Mutations of a minibinder against septicolysin

The target, septicolysin from Ignatzschineria (possibly a single domain): MNSITLGEALNNRADLQTKIAQLITRLGDNIKVQEGDAPALSPQTLKMELFAAIDALGALIERINKTNIATDFDERRKLSEALIERENLMKKRQVVQQMIDKASENSNRYSMSEIKFISVVNVEALSKEYDQLSKLWRELDNQIQAINWRTELL

The starting 65-residue minibinder: SSMSKKEKKMVKKMKDILKALEKKQEELEAAIYSSGGSDSDEIFFLLVIVAYLIVIVKNYLRSNQ

Predicted structure:
Amino acid sequence: MNSITLGEALNNRADLQTKIAQLITRLGDNIKVQEGDAPALSPQTLKMELFAAIDALGALIERINKTNIATDFDERRKLSEALIERENLMKKRQVVQQMIDKASENSNRYSMSEIKFISVVNVEALSKEYDQLSKLWRELDNQIQAINWRTELL
Amino acid sequence: SSMSKKEKKMVKKMKDILKALEKKQEELEAAIYSSGGSDSDEIFFLLVIVAYLIVIVKNYLRSNQ
Repeated sequence: MNSITLGEALNNRADLQTKIAQLITRLGDNIKVQEGDAPALSPQTLKMELFAAIDALGALIERINKTNIATDFDERRKLSEALIERENLMKKRQVVQQMIDKASENSNRYSMSEIKFISVVNVEALSKEYDQLSKLWRELDNQIQAINWRTELL
Repeated sequence: SSMSKKEKKMVKKMKDILKALEKKQEELEAAIYSSGGSDSDEIFFLLVIVAYLIVIVKNYLRSNQ
């Protein structure tokens, strides 16, 4: 019986994703050789390793998804729901950051017509909103990480 | 046949692009481990694209050596 935590499974997923990307480049490097040479590694062996890694990644993702759906996050939410909420907080924070960046952009485009642009958003309020989103994200992420490391992968 | 000045400039440009792609690959590989889960699909998609771009640029450079 080889059980691993969800946290370990997520690291194994990252390992497989990195391996797949690396195998893609190695396979491409070994498709053609200079006339009279042999490839350093067999393309057939590299393809077999790549396809095995792809299959293993798919199987691991299925188990991770099943575990996320079945695992309680709190009294009202499953872990899968908390993960979506964390992603939404990150996306909202990115939107707020983009608004701050755009509003803080120096209008040093002194156009030939000397058109001045003004910001129609409150940067101070946006900065506070960014901080609140960051706090909520961190609190949620801390609890998710704790659950990941104590939850057995199904 | 000798390489033209234009061809030498293109090879240098492709070598610069390869270096940038390899740096991006390292950044994406690090990001995959720090994502914590839900956004790893987006990072993985980008990592695969970068891997294919590296192959394309290496093939160009190999053809011009």

The site lay mainly along one target helix. Small A14 and A21 and aliphatic I20 and I24 formed a nonpolar strip, with R13 and D15 at one end and D29 at the other; target R86 and E87 lay nearby. The binder presented two helices and their connecting loop.

All structures and outcomes here came from prediction, and none was measured. Every mutation was in the binder, and each mutant was compared with the template, the best design at that point.

1. Here V55M lowered predicted binding. In the binder's second helix, V55 had rested against target T25 and G28, whereas methionine retained only G28. The compact, branched valine probably fitted this surface better.

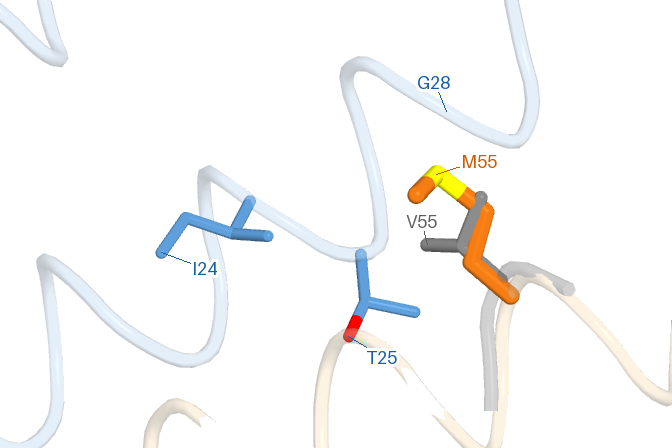
V55M beside target I24, T25 and G28, with the old side chain gray, the new one orange and target residues blue. The close-ups each come from a single predicted structure, whose polar contacts are dashed; a bond that most other predictions lack is treated as absent in the text.

2. The mutant F44K/V48Y/V55S was a large predicted regression from the template. Binder F44 had lain against target Q17, I20 and L57, V48 against I24, and V55 against T25 and G28. The mutant could not be placed reliably on the target. Disruption of this nonpolar face was the likely cause, although no single mutation could be blamed.

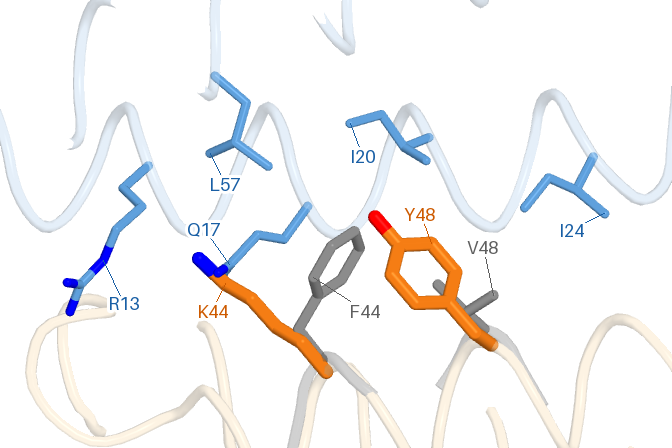
F44K/V48Y, laid onto the template's pose, near target Q17, I20, I24 and L57.

3. Binding was modelled for L47H, and the result was a large loss relative to the template. Both side chains met target A21, so the contacts alone did not explain it. The polar imidazole may have been a poor partner for alanine's methyl group.

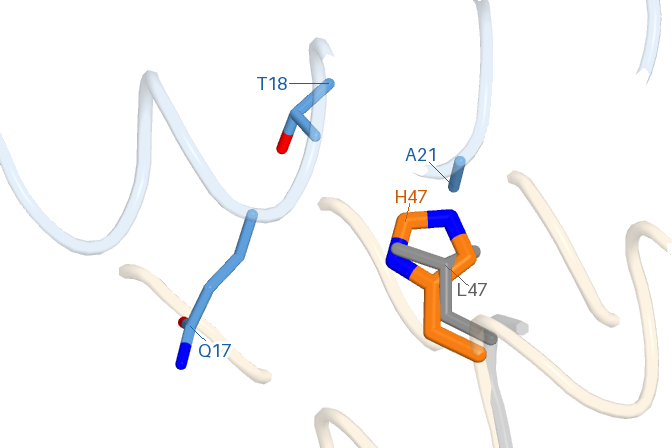
L47H with target Q17, T18 and A21.

4. In this binder, Y33S/A51T sharply reduced predicted binding. Y33, in the first helix, had covered target A14 and D15 and hydrogen-bonded to D15; A51, in the second, had sat against target A21 and I24. No dependable pose emerged. Loss of the ring, crowding by threonine, or both could have been responsible.

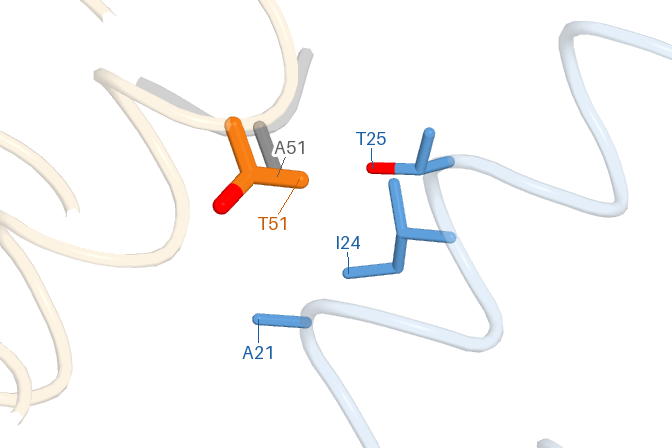
A51T with target A21, I24 and T25.

5. Here L47E greatly lowered computed binding. Leucine had covered target A21, while the glutamate mutant had no well-defined placement. Together with L47H, this suggested that a polar group here paid for shedding water and gained little in return.

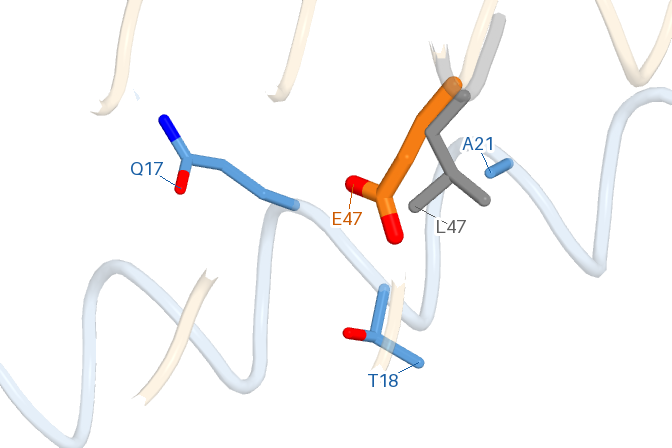
L47E with target Q17, T18 and A21.

6. The mutant Q25F/S40T was a predicted improvement and became the template. Binder Q25, in the first helix, had only grazed target T25, but phenylalanine lay against A21 and Q22. In the loop, S40 had hydrogen-bonded to target R13, and T40 bonded to Q17 instead. The backbone of binder S38 picked up target R13 and Y33 reached T18, while binder A51 lost contact with A21. The two mutations' contributions were not separated.

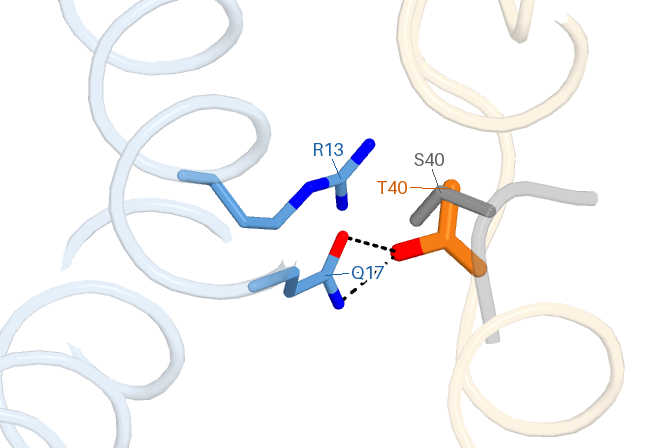
S40T with target R13 and Q17.

7. When Y33R/F44L/Y52L was examined, the result was a large loss of predicted binding. R33 kept target A14 and formed a salt bridge with D15, but gave up tyrosine's hydrogen bonds and its packing against D15 and T18. L44 retained target Q17 without reaching I20 or L57, and L52 still met I24. The ion pair apparently could not make up for the lost aromatic surface.

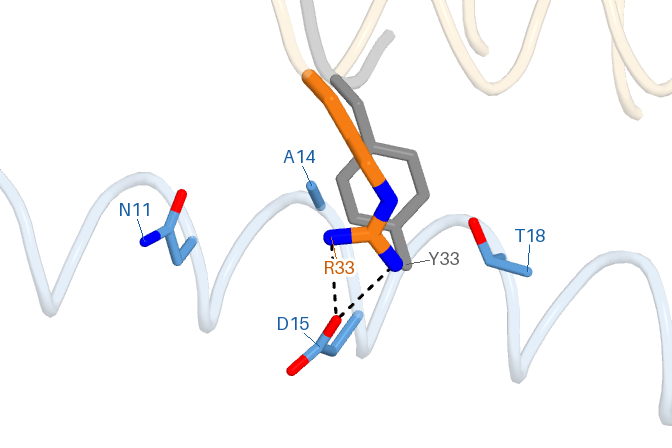
Y33R with target N11, A14, D15 and T18.

8. In this binder, I32L boosted predicted binding and was carried forward. In the template, this first-helix isoleucine met only target A14; leucine reached Q17 too, although binder Y33 ceased to pack against target T18. Since the side chains are isomers, the gain probably came from shape, or from leucine's greater preference for a helix.

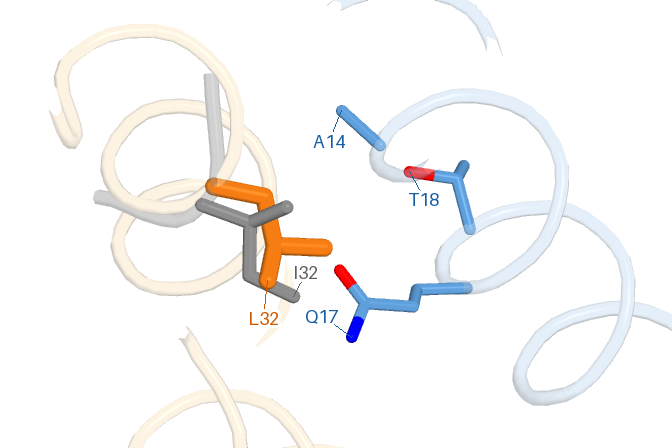
I32L with target A14, Q17 and T18.

9. Here F25Q/G37V/S38G lowered modelled binding. Q25 forfeited the ring's contacts with target A21 and Q22. V37, like glycine, only skimmed the target, and G38 kept its backbone bond to target R13 but lost the side-chain bond to R86. Hydrogen bonds from binder E29 and S35 also disappeared, and binder E42 approached the like-charged target E87. Lost packing and a disturbed loop may both have contributed.

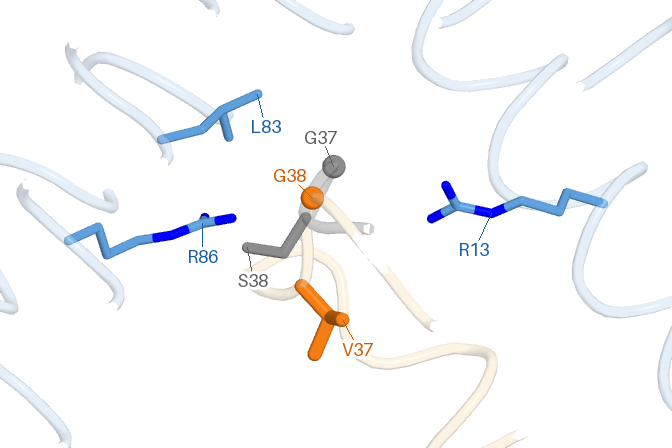
G37V/S38G near target R13, L83 and R86, with the template laid onto the mutant's pose.

10. The mutant F25K/L32S/T40S was a steep regression in computed binding. K25 retained target A21 but not Q22, and S32 retained A14 but not Q17. Binder E29, S35 and G36 lost hydrogen bonds, and E42 again neared target E87. S40 preserved the bonds that T40 now made to target R13 and Q17, pointing tentatively to the first-helix mutations.

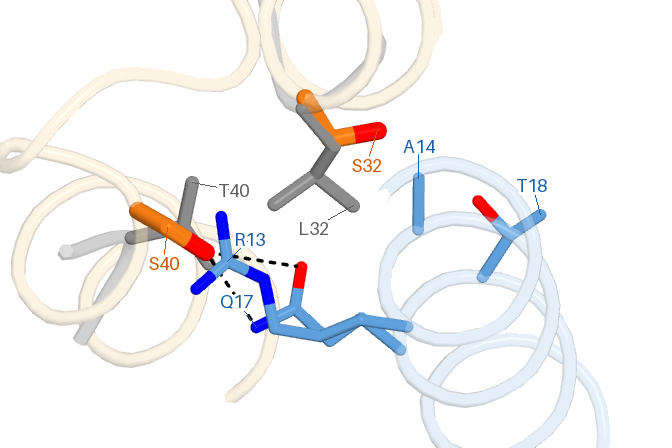
L32S/T40S with target R13, A14, Q17 and T18.

11. Binding was modelled for Y33K, and the result was a loss relative to the template. Tyrosine had covered target A14 and D15, hydrogen-bonding to both the backbone and side chain of D15. Lysine scarcely reached either residue. A complementary charge seemed no substitute for a rigid ring with a well-placed hydroxyl.

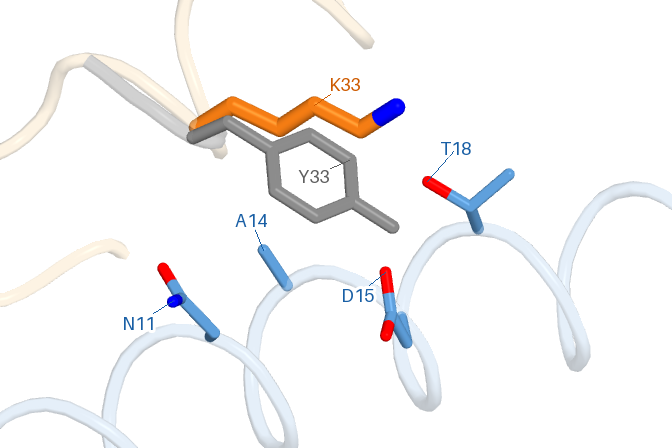
Y33K with target N11, A14, D15 and T18.

12. In this binder, F25L did not appreciably alter predicted binding, and the template kept F25. Leucine made no persistent contact where the ring had met target A21 and Q22, and binder E29 lost its bond to Q22. These contacts therefore appeared dispensable, at least with leucine present.

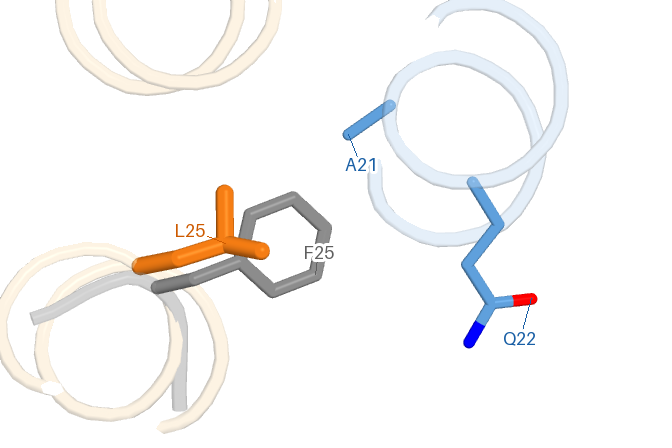
F25L with target A21 and Q22.

13. Here S35D/V55L lowered expected binding. In the loop, D35 kept a backbone bond to target R86 but, despite its charge, lost serine's bond to R13. L55 spread over target I24, T25 and G28, where the template's valine met only G28, while binder A51 lost I24. Either mutation could have carried the cost.

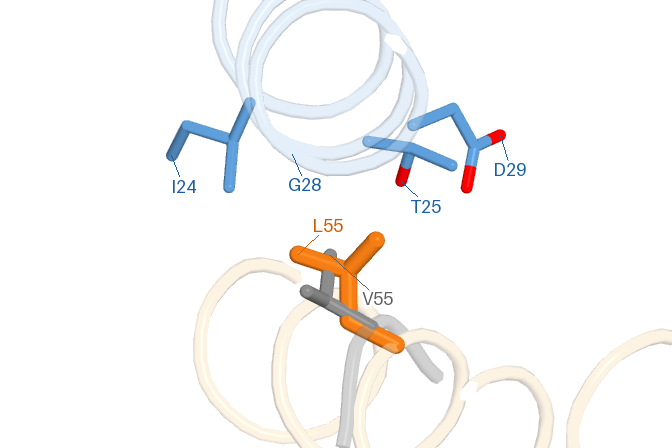
V55L with target I24, T25, G28 and D29.

14. The mutant N59D showed essentially no predicted change from the template and was not retained. The asparagine, late in the second helix, had merely brushed target G28, and aspartate found no lasting partner, consistent with a peripheral position.

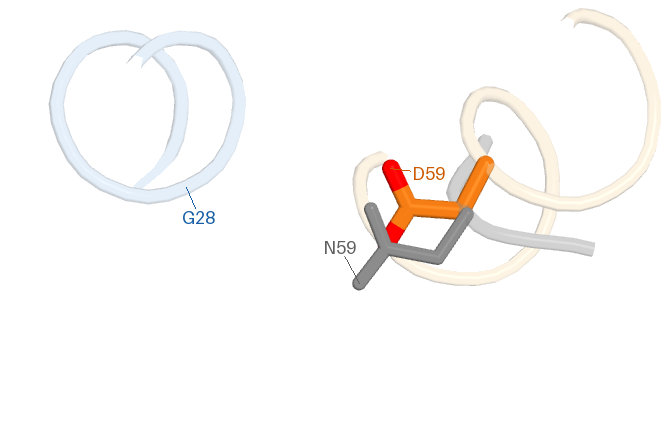
N59D with target G28.

15. When Y33V/Y52H/V55I was examined, the result was a large loss of computed binding. V33 lost target D15 and hardly reached A14, and H52 kept only a glancing contact with I24. I55 exchanged target G28 for I24 and T25. Binder S35 and A51 also lost their contacts with target R13 and I24, respectively. Removing both tyrosines plausibly loosened both ends of the interface.

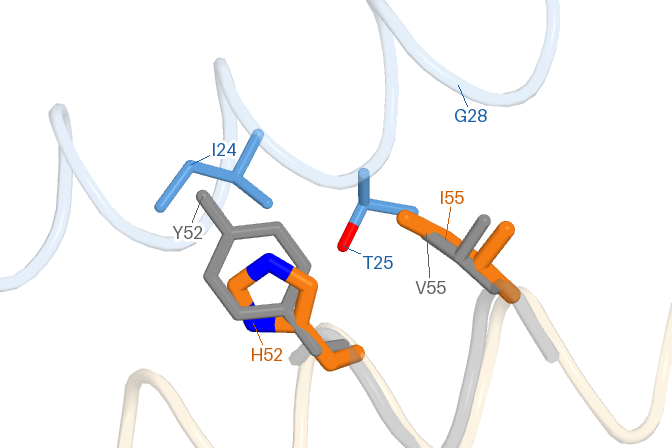
Y52H/V55I with target I24, T25 and G28.

16. In this binder, Y33L/G36T/Q65N greatly reduced predicted binding. L33 only skirted target A14 and D15. T36 kept the backbone bond to target R86 and engaged Q145 through its side chain, but binder S35 and S38 lost bonds to target R13, and S35 also to R86. Terminal N65 gave up a marginal contact with target Q34. A rearranged loop may have compounded the missing tyrosine.

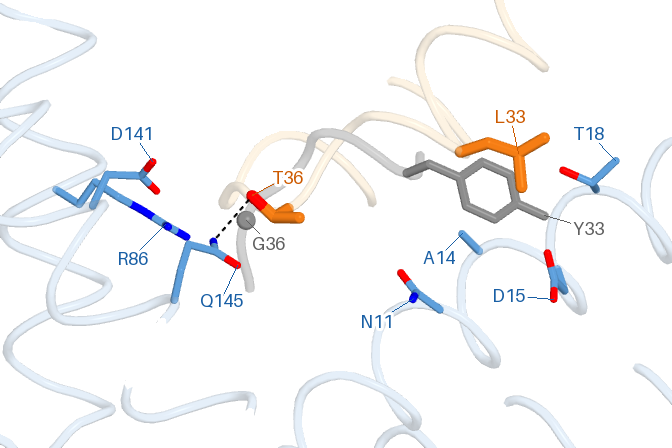
Y33L/G36T near target A14, D15, R86 and Q145.

17. Here Y33L/K58R lowered modelled binding. R58 preserved lysine's salt bridge with target D29, whereas L33 held A14 but lost D15. Binder T40 also lost its bond to target R13. Given Y33K, removal of the tyrosine was the likelier cause.

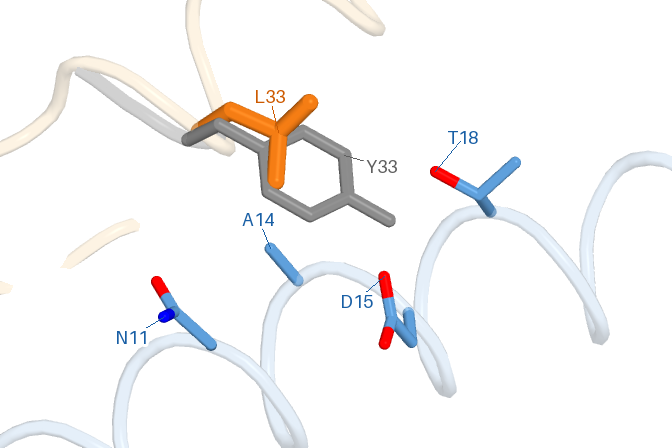
Y33L with target N11, A14, D15 and T18.

18. The mutant F45K/L46K/I49A was a predicted improvement and became the template. None of these second-helix positions made sustained contact with the target before or after, so the contacts did not explain the gain. Replacing bulky hydrophobic residues outside the interface with helix-compatible lysine and alanine may have suited the binder's own fold.

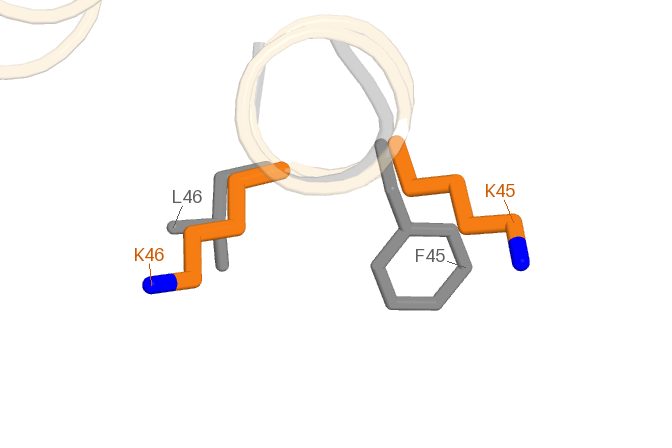
F45K/L46K, with no target residue close enough to be drawn.

The best design overall carried Q25F/I32L/S40T/F45K/L46K/I49A and was predicted to bind far better than the starting design, through a confidently modelled interface.

Its sequence: SSMSKKEKKMVKKMKDILKALEKKFEELEAALYSSGGSDTDEIFKKLVAVAYLIVIVKNYLRSNQ

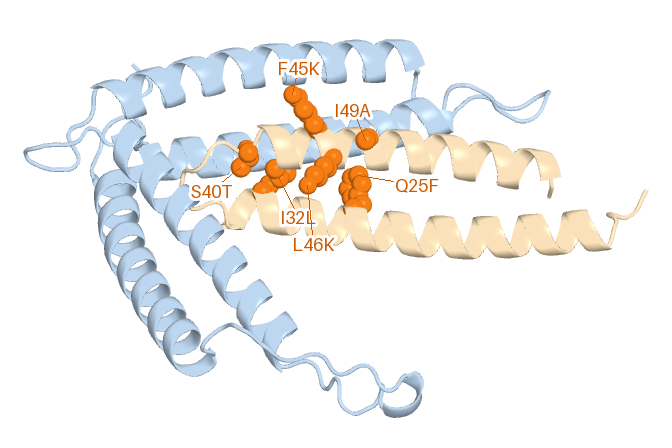
The whole final complex, with the target pale blue, the binder pale orange and side chains differing from the start as orange spheres.

The predictions favored a closely fitted nonpolar face along the target helix. Mutations made singly gave the clearest evidence: leucine at binder position 47 against target A21, leucine at 32 against A14 and Q17, tyrosine at 33 covering A14 and bonding to D15, and valine over methionine at 55 beside T25 and G28. Combined mutations suggested, less firmly, keeping binder F44 against target Q17, I20 and L57, and binder V48, A51 and Y52 around target I24. Binder position 25 accepted phenylalanine or leucine.

At the polar ends, the favored design used small loop residues, S35, G36, S38 and T40, to hydrogen-bond with target R13, Q17, R86, E87 and Q145, while binder K58 and R62 paired with target D29. Away from the interface, the predictions preferred less hydrophobic residues at binder positions 45, 46 and 49, taken together. They disfavored polar side chains at 47, every tested mutant that replaced Y33 or V55, and the combinations that put bulk or charge into loop positions 35 to 37.